The binder covered a surface of helices and loops on a serine hydrolase from Bacillaceae, where nonpolar side chains lay among charged and polar ones. All structures were predicted, and every outcome reflected a computed assessment of the interface rather than a measurement.

Target sequence: MYFINEQHQQNYINLMAEYELKRGSVDRQYEANIYIAAVPYIFDLIDLDKLNKSGGPLYHLMEWDEEKKKHVPAHPGLTGSTTKLLTVGLSLYNGYPTDLDYTYSREFANVIIQAIKIRNNLENAATIFEDSIRDD

Starting minibinder, 66 residues: NDGAPITEEEFRRYRRELERIEREAYARGDNLRKLAADMALIIVADAREDPSYAAILRLFLRRLQN

In silico complex, binder last:
């Protein structure tokens, strides 16, 4: 399973535990959403004490837009790049349309690829952290 | 997947197939399928030189062709 760094992995473990999920559960919508929310510069914006676990963790960084009748990214700590990752995560969660562009860094491209793999249950993770993560 | 980089012939064939899949997914509102096809299109050129992207591309194509 691809992670940007050890902090991304640790954040993923913490969020999976908060949601009481195990890697490869039937809740692939939550799992893919959690994987993106675990990215360090996204996770640092999330207040775990205020999470509403009835939805994916990325909704913590969203607000309801009455004119558009949908959730939009709204946290002041978001950048253009992290807003795009949130949009991908929301699309993977609920099927909202989004477009990808070719300006993604390799790191962001690898994050999106891994999130798509999780959502579609396509393969086992890369060899870096596989067995220790599943030992809950 | 075999992990070898894709050939120039495979590149042209896969890009054409992915463009078709993306258009059809868009037309029917299948946004998850469209997103996977779009990501595959972003990496398809790099798969000619990068075995890990070639493996990912082949994995996505196997899913998207079903």
């Amino acid at each position: 399973m691809y992670f940007i760094n050890e902090q991304h992995q640790q954040n993923y473990i913490n969020l999976m535990a908060e949601y009481e999920l195990k890697r490869g559960s039937v809740d692939r919508q939550y799992e893919a959403n959690i994987y993106i929310a675990a990215v360090p510069y996204i996770f640092d914006l999330i207040d775990l004490d205020k999470l509403n676990k009835s939805g994916g963790p990325l909704y913590h960084l969203m607000e309801w837009d009455e004119e558009k009748k949908k959730h939009v990214p709204a946290h002041p700590g978001l950048t253009g790049s992290t807003t795009k990752l949130l949009t991908v995560g929301l699309s993977l969660y609920n099927g909202y349309p989004t477009d990808l562009d070719y300006t993604y860094s390799r790191e962001f491209a690898n994050v999106i690829i891994q999130a798509i793999k999780i959502r579609n249950n396509l393969e086992n993770a890369a060899t870096i952290f596989e067995d220790s993560i599943r030992d809950d | 997947n075999d992990g070898a980089p894709i050939t120039e012939e495979e590149f042209r064939r896969y890009r054409r197939e992915l463009e078709r899949i993306e258009r059809e997914a868009y037309a029917r509102g299948d946004n998850l399928r469209k997103l996977a096809a779009d990501m595959a299109l972003i990496i398809v050129a790099d798969a000619r030189e990068d075995p890990s992207y070639a493996a990912i591309l082949r994995l996505f194509l196997r899913r998207l062709q079903n």

The binder's second and third helices rested on the target's Leu92, Leu100, Ile113, Ile116 and Leu122, while its Lys34 and Asp50 formed salt bridges with target Asp99 and Arg106, respectively. Each mutant was made from, and compared with, the best sequence so far, termed the working design.

F60Y was computed to be strongly unfavorable. In helix 3, Phe60 had lain against target Ile116 and Leu122. Tyrosine kept these contacts, reached Ile113 and Lys117, and hydrogen-bonded to the Ile113 backbone. That bond probably did not repay the cost of stripping water from a hydroxyl in nonpolar surroundings.

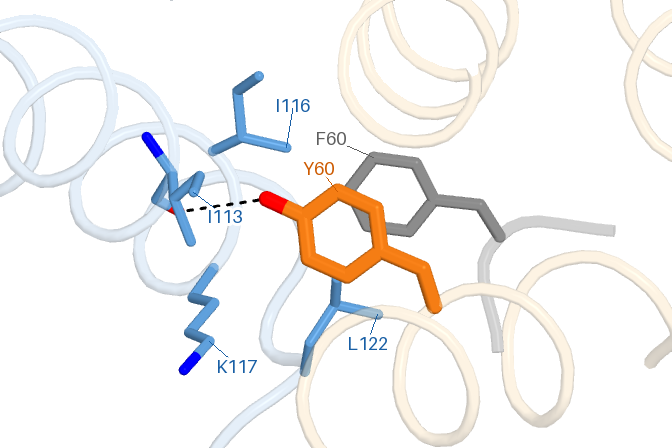
F60Y is shown with the old side chain in gray, the new one in orange, and target Ile113, Ile116, Lys117 and Leu122 in blue. The close-ups each come from a single predicted structure, whose polar contacts are dashed; the text follows the consensus of the predictions, so the two can differ.

With D38Q, the modelled interface improved, and this mutant became the working design. Asp38 in helix 2 had held a negative charge close to target Asp99. Glutamine presumably relieved the repulsion, and its neutral amide formed hydrogen bonds with Asp99 and the backbone of target Leu100.

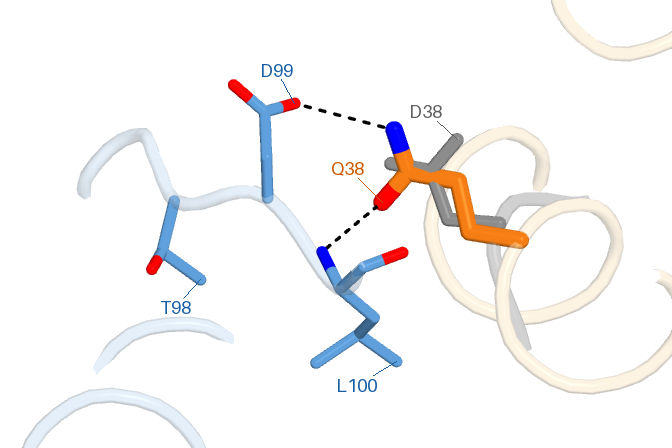
D38Q is shown beside target Thr98, Asp99 and Leu100.

M39A scored about level with the working design and was not retained. Met39 in helix 2 had spanned target Leu100, Ala109, Ile112, Ile113 and Ile116, a patch that alanine only grazed. The contacts did not explain why losing this packing cost so little.

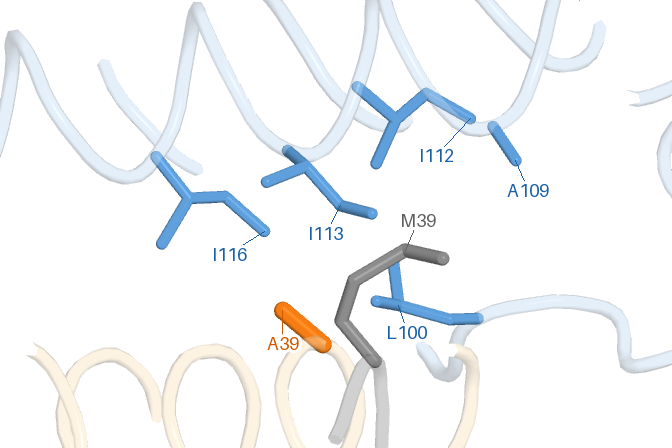
M39A is shown with target Leu100, Ala109, Ile112, Ile113 and Ile116.

The double mutant A36F/R62W left the prediction essentially unchanged. Where Ala36 in helix 2 had only brushed target Ile116, phenylalanine met Ile116, Asn120 and Leu122. In helix 3, tryptophan replaced an unengaged arginine and reached target Phe129. The added contacts brought no net benefit, and neither mutation was kept.

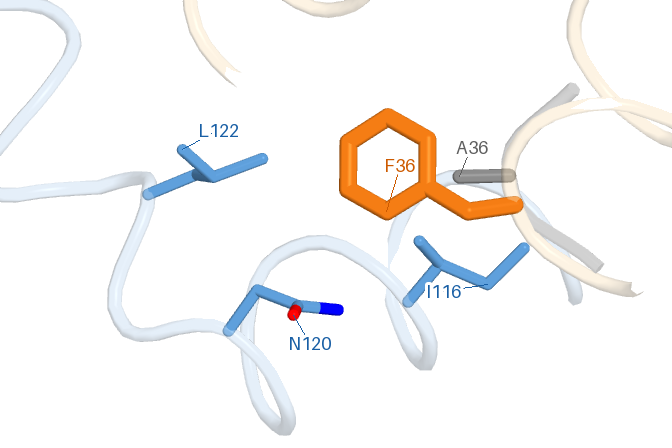
A36F is shown near target Ile116, Asn120 and Leu122.

Y26R/D46L came out ahead in the prediction and was carried forward. In helix 1, arginine formed a salt bridge with target Asp99, where tyrosine had lacked a stable partner. Position 46 in helix 2 made no lasting contact before or after losing its charge. This comparison alone could not apportion the gain.

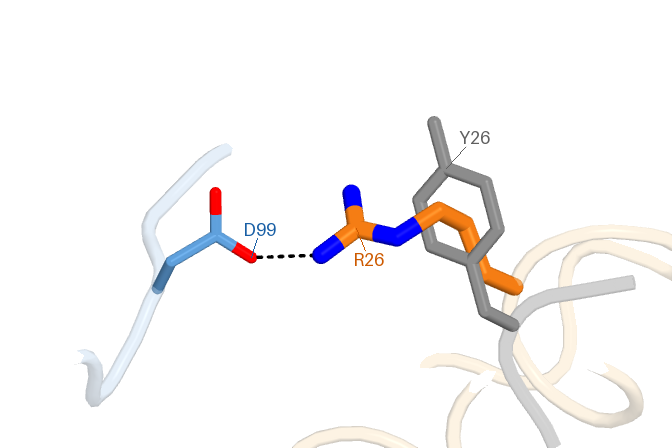
Y26R is shown with target Asp99.

The modelled interface deteriorated sharply with F60V. Valine lost the ring's contacts with target Ile113, Ile116 and Leu122, and the binder's Met39 also lost part of its packing. Together with the tyrosine mutant, this suggested that position 60 needed both reach and a wholly nonpolar side chain.

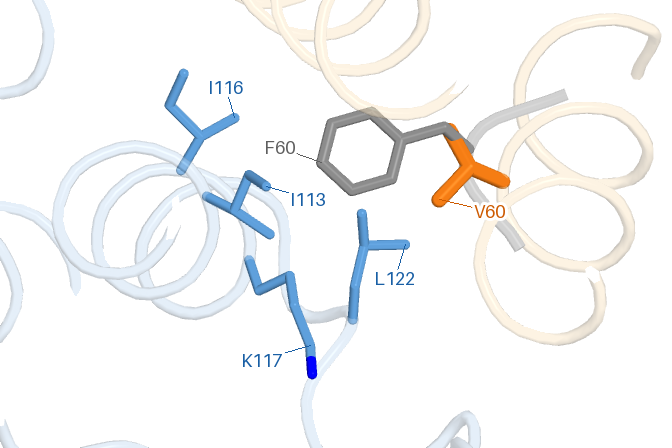
F60V is shown among target Ile113, Ile116, Lys117 and Leu122.

I42F/Y53S scored far below the working design. Position 42 in helix 2 exchanged target Leu100 and Tyr104 for Ala109. In helix 3, serine gave up the tyrosine's packing against target Arg106 and Ile113 and its hydrogen bond to Asn110. The binder shifted and its Asp50 salt bridge broke, though either mutation could have been responsible.

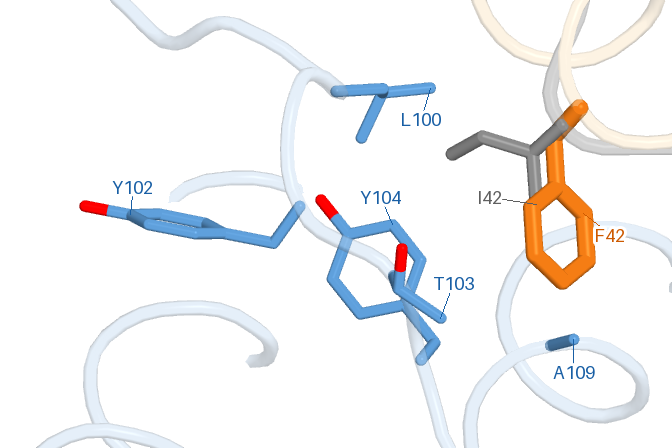
I42F is shown with target Leu100, Tyr102, Thr103, Tyr104 and Ala109.

S52V fell far behind in the prediction. Neither side chain at this helix 3 position held a target contact, yet the binder moved, separating its Leu35 from target Leu92 and its Met39 from Ala109. An indirect effect was plausible, since β-branched valine is poorly suited to helices.

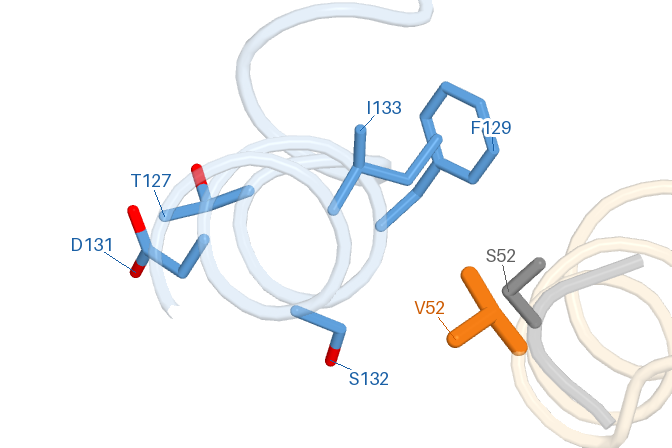
S52V is shown with target Thr127, Phe129, Asp131, Ser132 and Ile133.

S52Q was computed to be roughly neutral, and serine was retained. Glutamine likewise formed no persistent contact. Tolerance of this longer, polar residue pointed to valine's branching or hydrophobicity, rather than its size, as the likely difficulty.

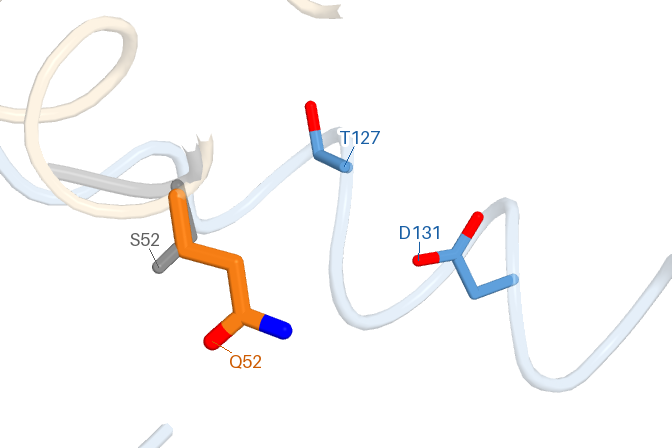
S52Q is shown with target Thr127 and Asp131.

For M39Y/I56F, the modelled interface deteriorated severely. Met39 had occupied the nonpolar patch around target Ile113, a residue that Ile56 in helix 3 touched lightly. The mutant could not be placed reliably, so crowding by the new rings remained a conjecture.

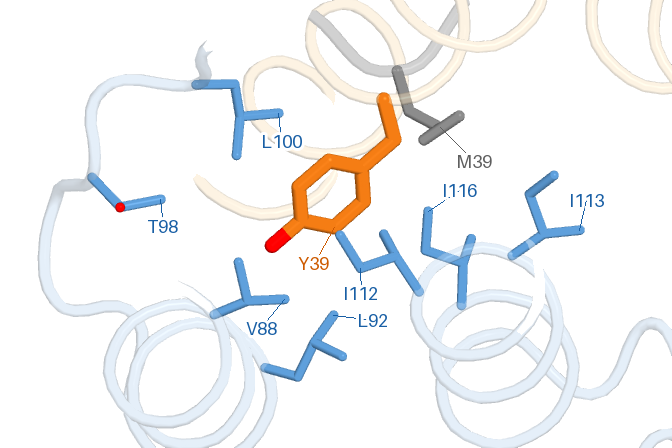
M39Y is shown amid target residues including Leu92, Leu100, Ile112, Ile113 and Ile116.

M39W/D50E was computed to be highly unfavorable. Glu50, in a binder loop, preserved the salt bridge to target Arg106. Tryptophan, however, left the methionine's site for target Ser91, Leu92, Arg119 and Asn120, and the repositioned binder lost its Arg26 salt bridge. The indole may have been too bulky, although it was not tested alone.

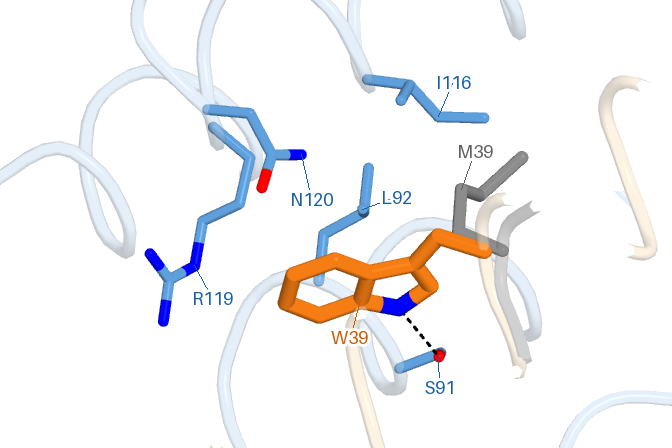
M39W is shown with target Ser91, Leu92, Ile116, Arg119 and Asn120, the old binder superimposed on the new pose.

L57A/R63A scored above the working design and replaced it. Both sites lay in helix 3, where position 57 engaged the target in neither form. Arg63 had hydrogen-bonded to the backbone of target Asn120 and Asn121, whereas alanine sat against Thr127 and Phe129. The binder's Arg33, Ala36 and Leu64 also gathered around Phe129, suggesting that the pair of truncations helped accommodate this ring.

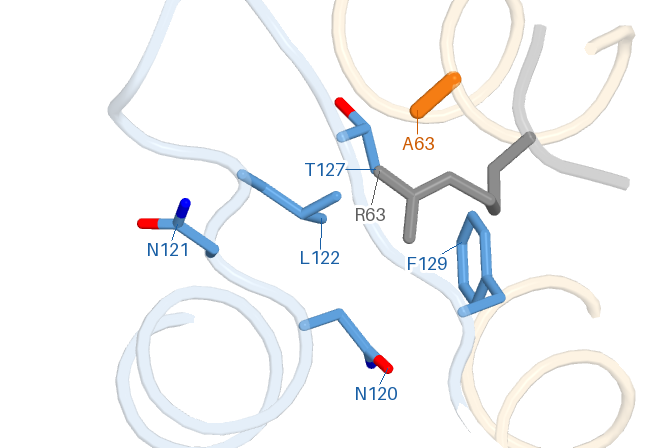
R63A is shown with target Asn120, Asn121, Leu122, Thr127 and Phe129.

L46V/L64I came out far behind in the prediction. Leu46 by now rested against target Arg106, and Leu64 in helix 3 against Phe129. Both contacts disappeared, as did those of binder Arg33 and Ala36 with Phe129. Hydrophobicity alone seemed insufficient, perhaps because the β-branched replacements lacked leucine's shape and helical preference.

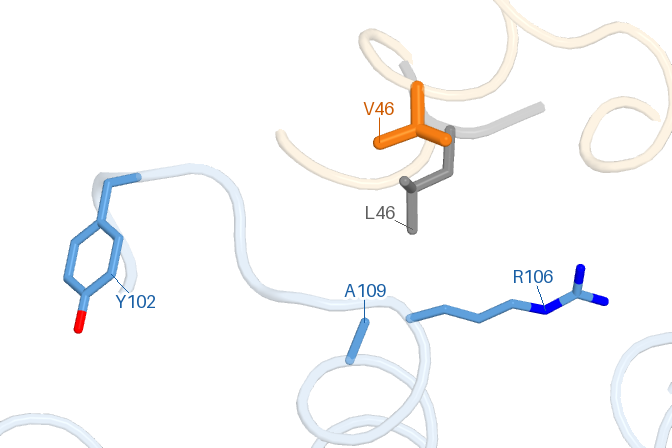
L46V is shown beside target Tyr102, Arg106 and Ala109.

The modelled interface deteriorated with R26P/L64E. Proline removed the salt bridge to target Asp99 and may have distorted helix 1. Glutamate, a poor partner for an aromatic face, left target Phe129 and merely skimmed Asn120. The two effects could not be separated.

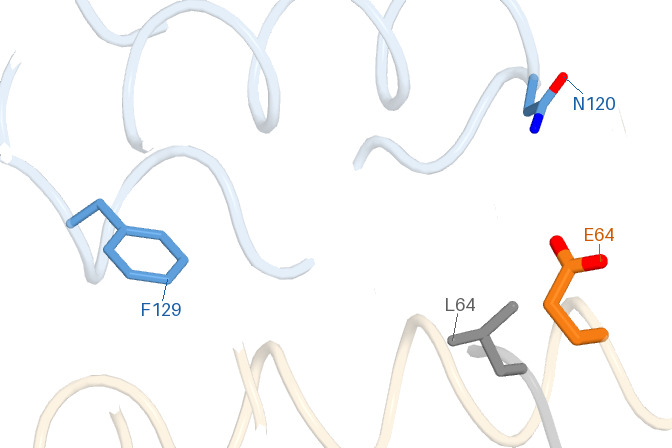
L64E is shown with target Asn120 and Phe129.

The reversion R26Y scored on a par with the working design, which kept arginine. The salt bridge to target Asp99 vanished without evident cost. The earlier gain from Y26R/D46L may therefore have owed more to Leu46, although the surrounding sequence had since changed.

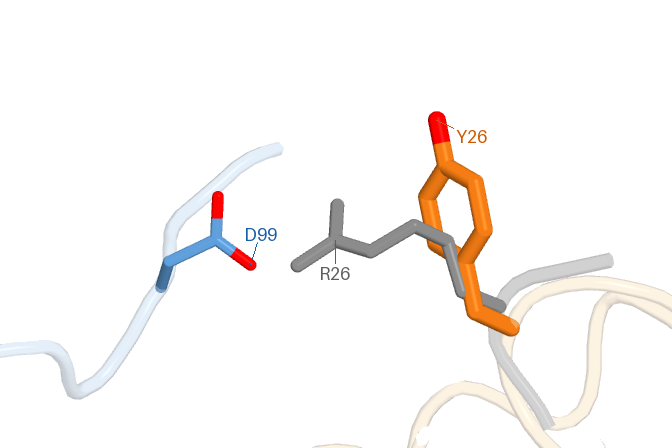
R26Y is shown with target Asp99.

Q38Y/M39F was computed to be markedly unfavorable. It replaced the amide that bonded to target Asp99 and Leu100 and exchanged the neighboring flexible methionine for a rigid ring. No dependable arrangement of the complex emerged, leaving the new contacts and each mutation's share unresolved.

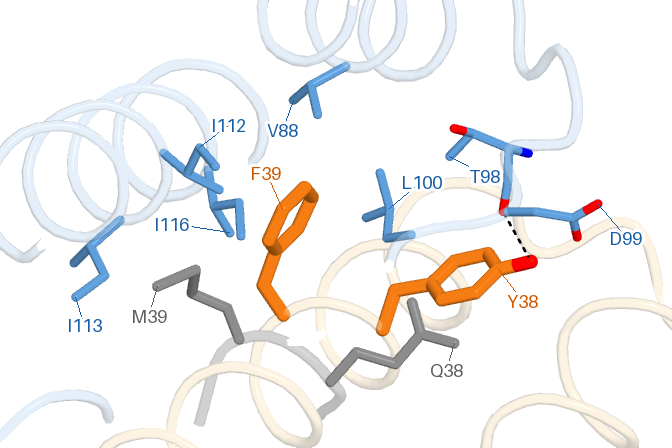
Q38Y and M39F are shown amid target residues including Asp99, Leu100, Ile112, Ile113 and Ile116.

I43V/A45W made no appreciable difference to the prediction and was set aside. In helix 2, valine preserved the isoleucine's contact with target Ile113. Tryptophan added packing and a hydrogen bond to target Tyr102, which alanine had not reached, yet the pair yielded no net gain.

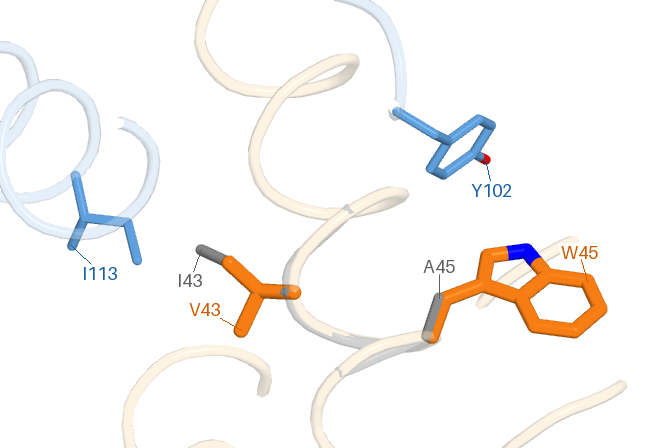
I43V and A45W are shown with target Tyr102 and Ile113.

A36F/A57F scored below the working design. Phe36 met target Ile116 and Asn120 but gave up the alanine's contact with Phe129, which binder Arg33 also lost. Position 57 still had no stable partner. A36F had been tolerated alongside R62W, so the penalty may have reflected either Phe57 or disruption of the newer packing around Phe129.

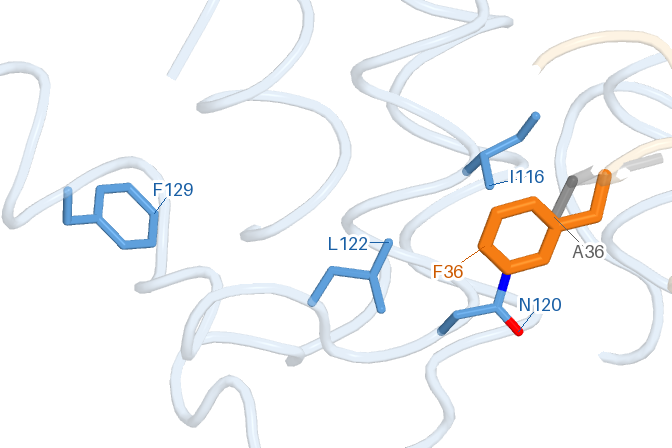
A36F is shown with target Ile116, Asn120, Leu122 and Phe129.

The best design carried Y26R, D38Q, D46L, L57A and R63A. It came out far ahead of the start in the prediction, with a confidently modelled interface.

Final sequence: NDGAPITEEEFRRYRRELERIEREARARGDNLRKLAAQMALIIVALAREDPSYAAIARLFLRALQN

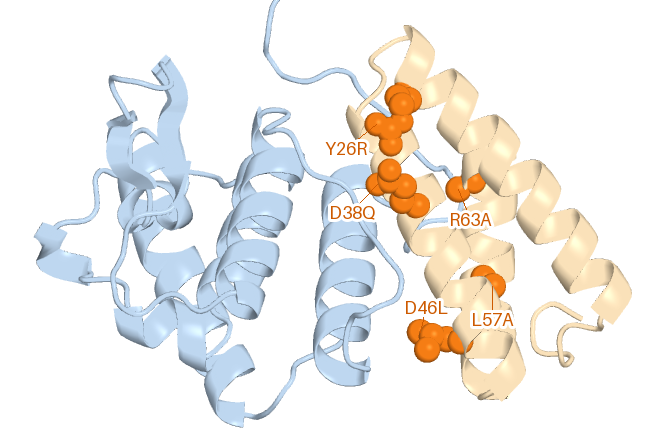
The final complex is shown with the target in pale blue, the binder in pale orange, and side chains differing from the start as orange spheres.

Overall, the predictions favored a nonpolar core with compatible polar edges. The clearest preferences were phenylalanine at binder position 60, against target Ile113, Ile116 and Leu122, and a neutral hydrogen-bonding side chain at 38, beside target Asp99. Paired mutations also supported leucine at 46, a small residue at 63 with Leu64 against target Phe129, and retention of Ile42 and Tyr53 near target Leu100 and Asn110, respectively. The Arg26 salt bridge and the full length of Met39 appeared dispensable, and extra aromatic contacts at 36, 45 and 62 offered no advantage in the combinations tried. The models disfavored a hydroxyl or a short side chain at 60, negative charge at 38, valine at 52, and every pairing that placed an aromatic ring at 39.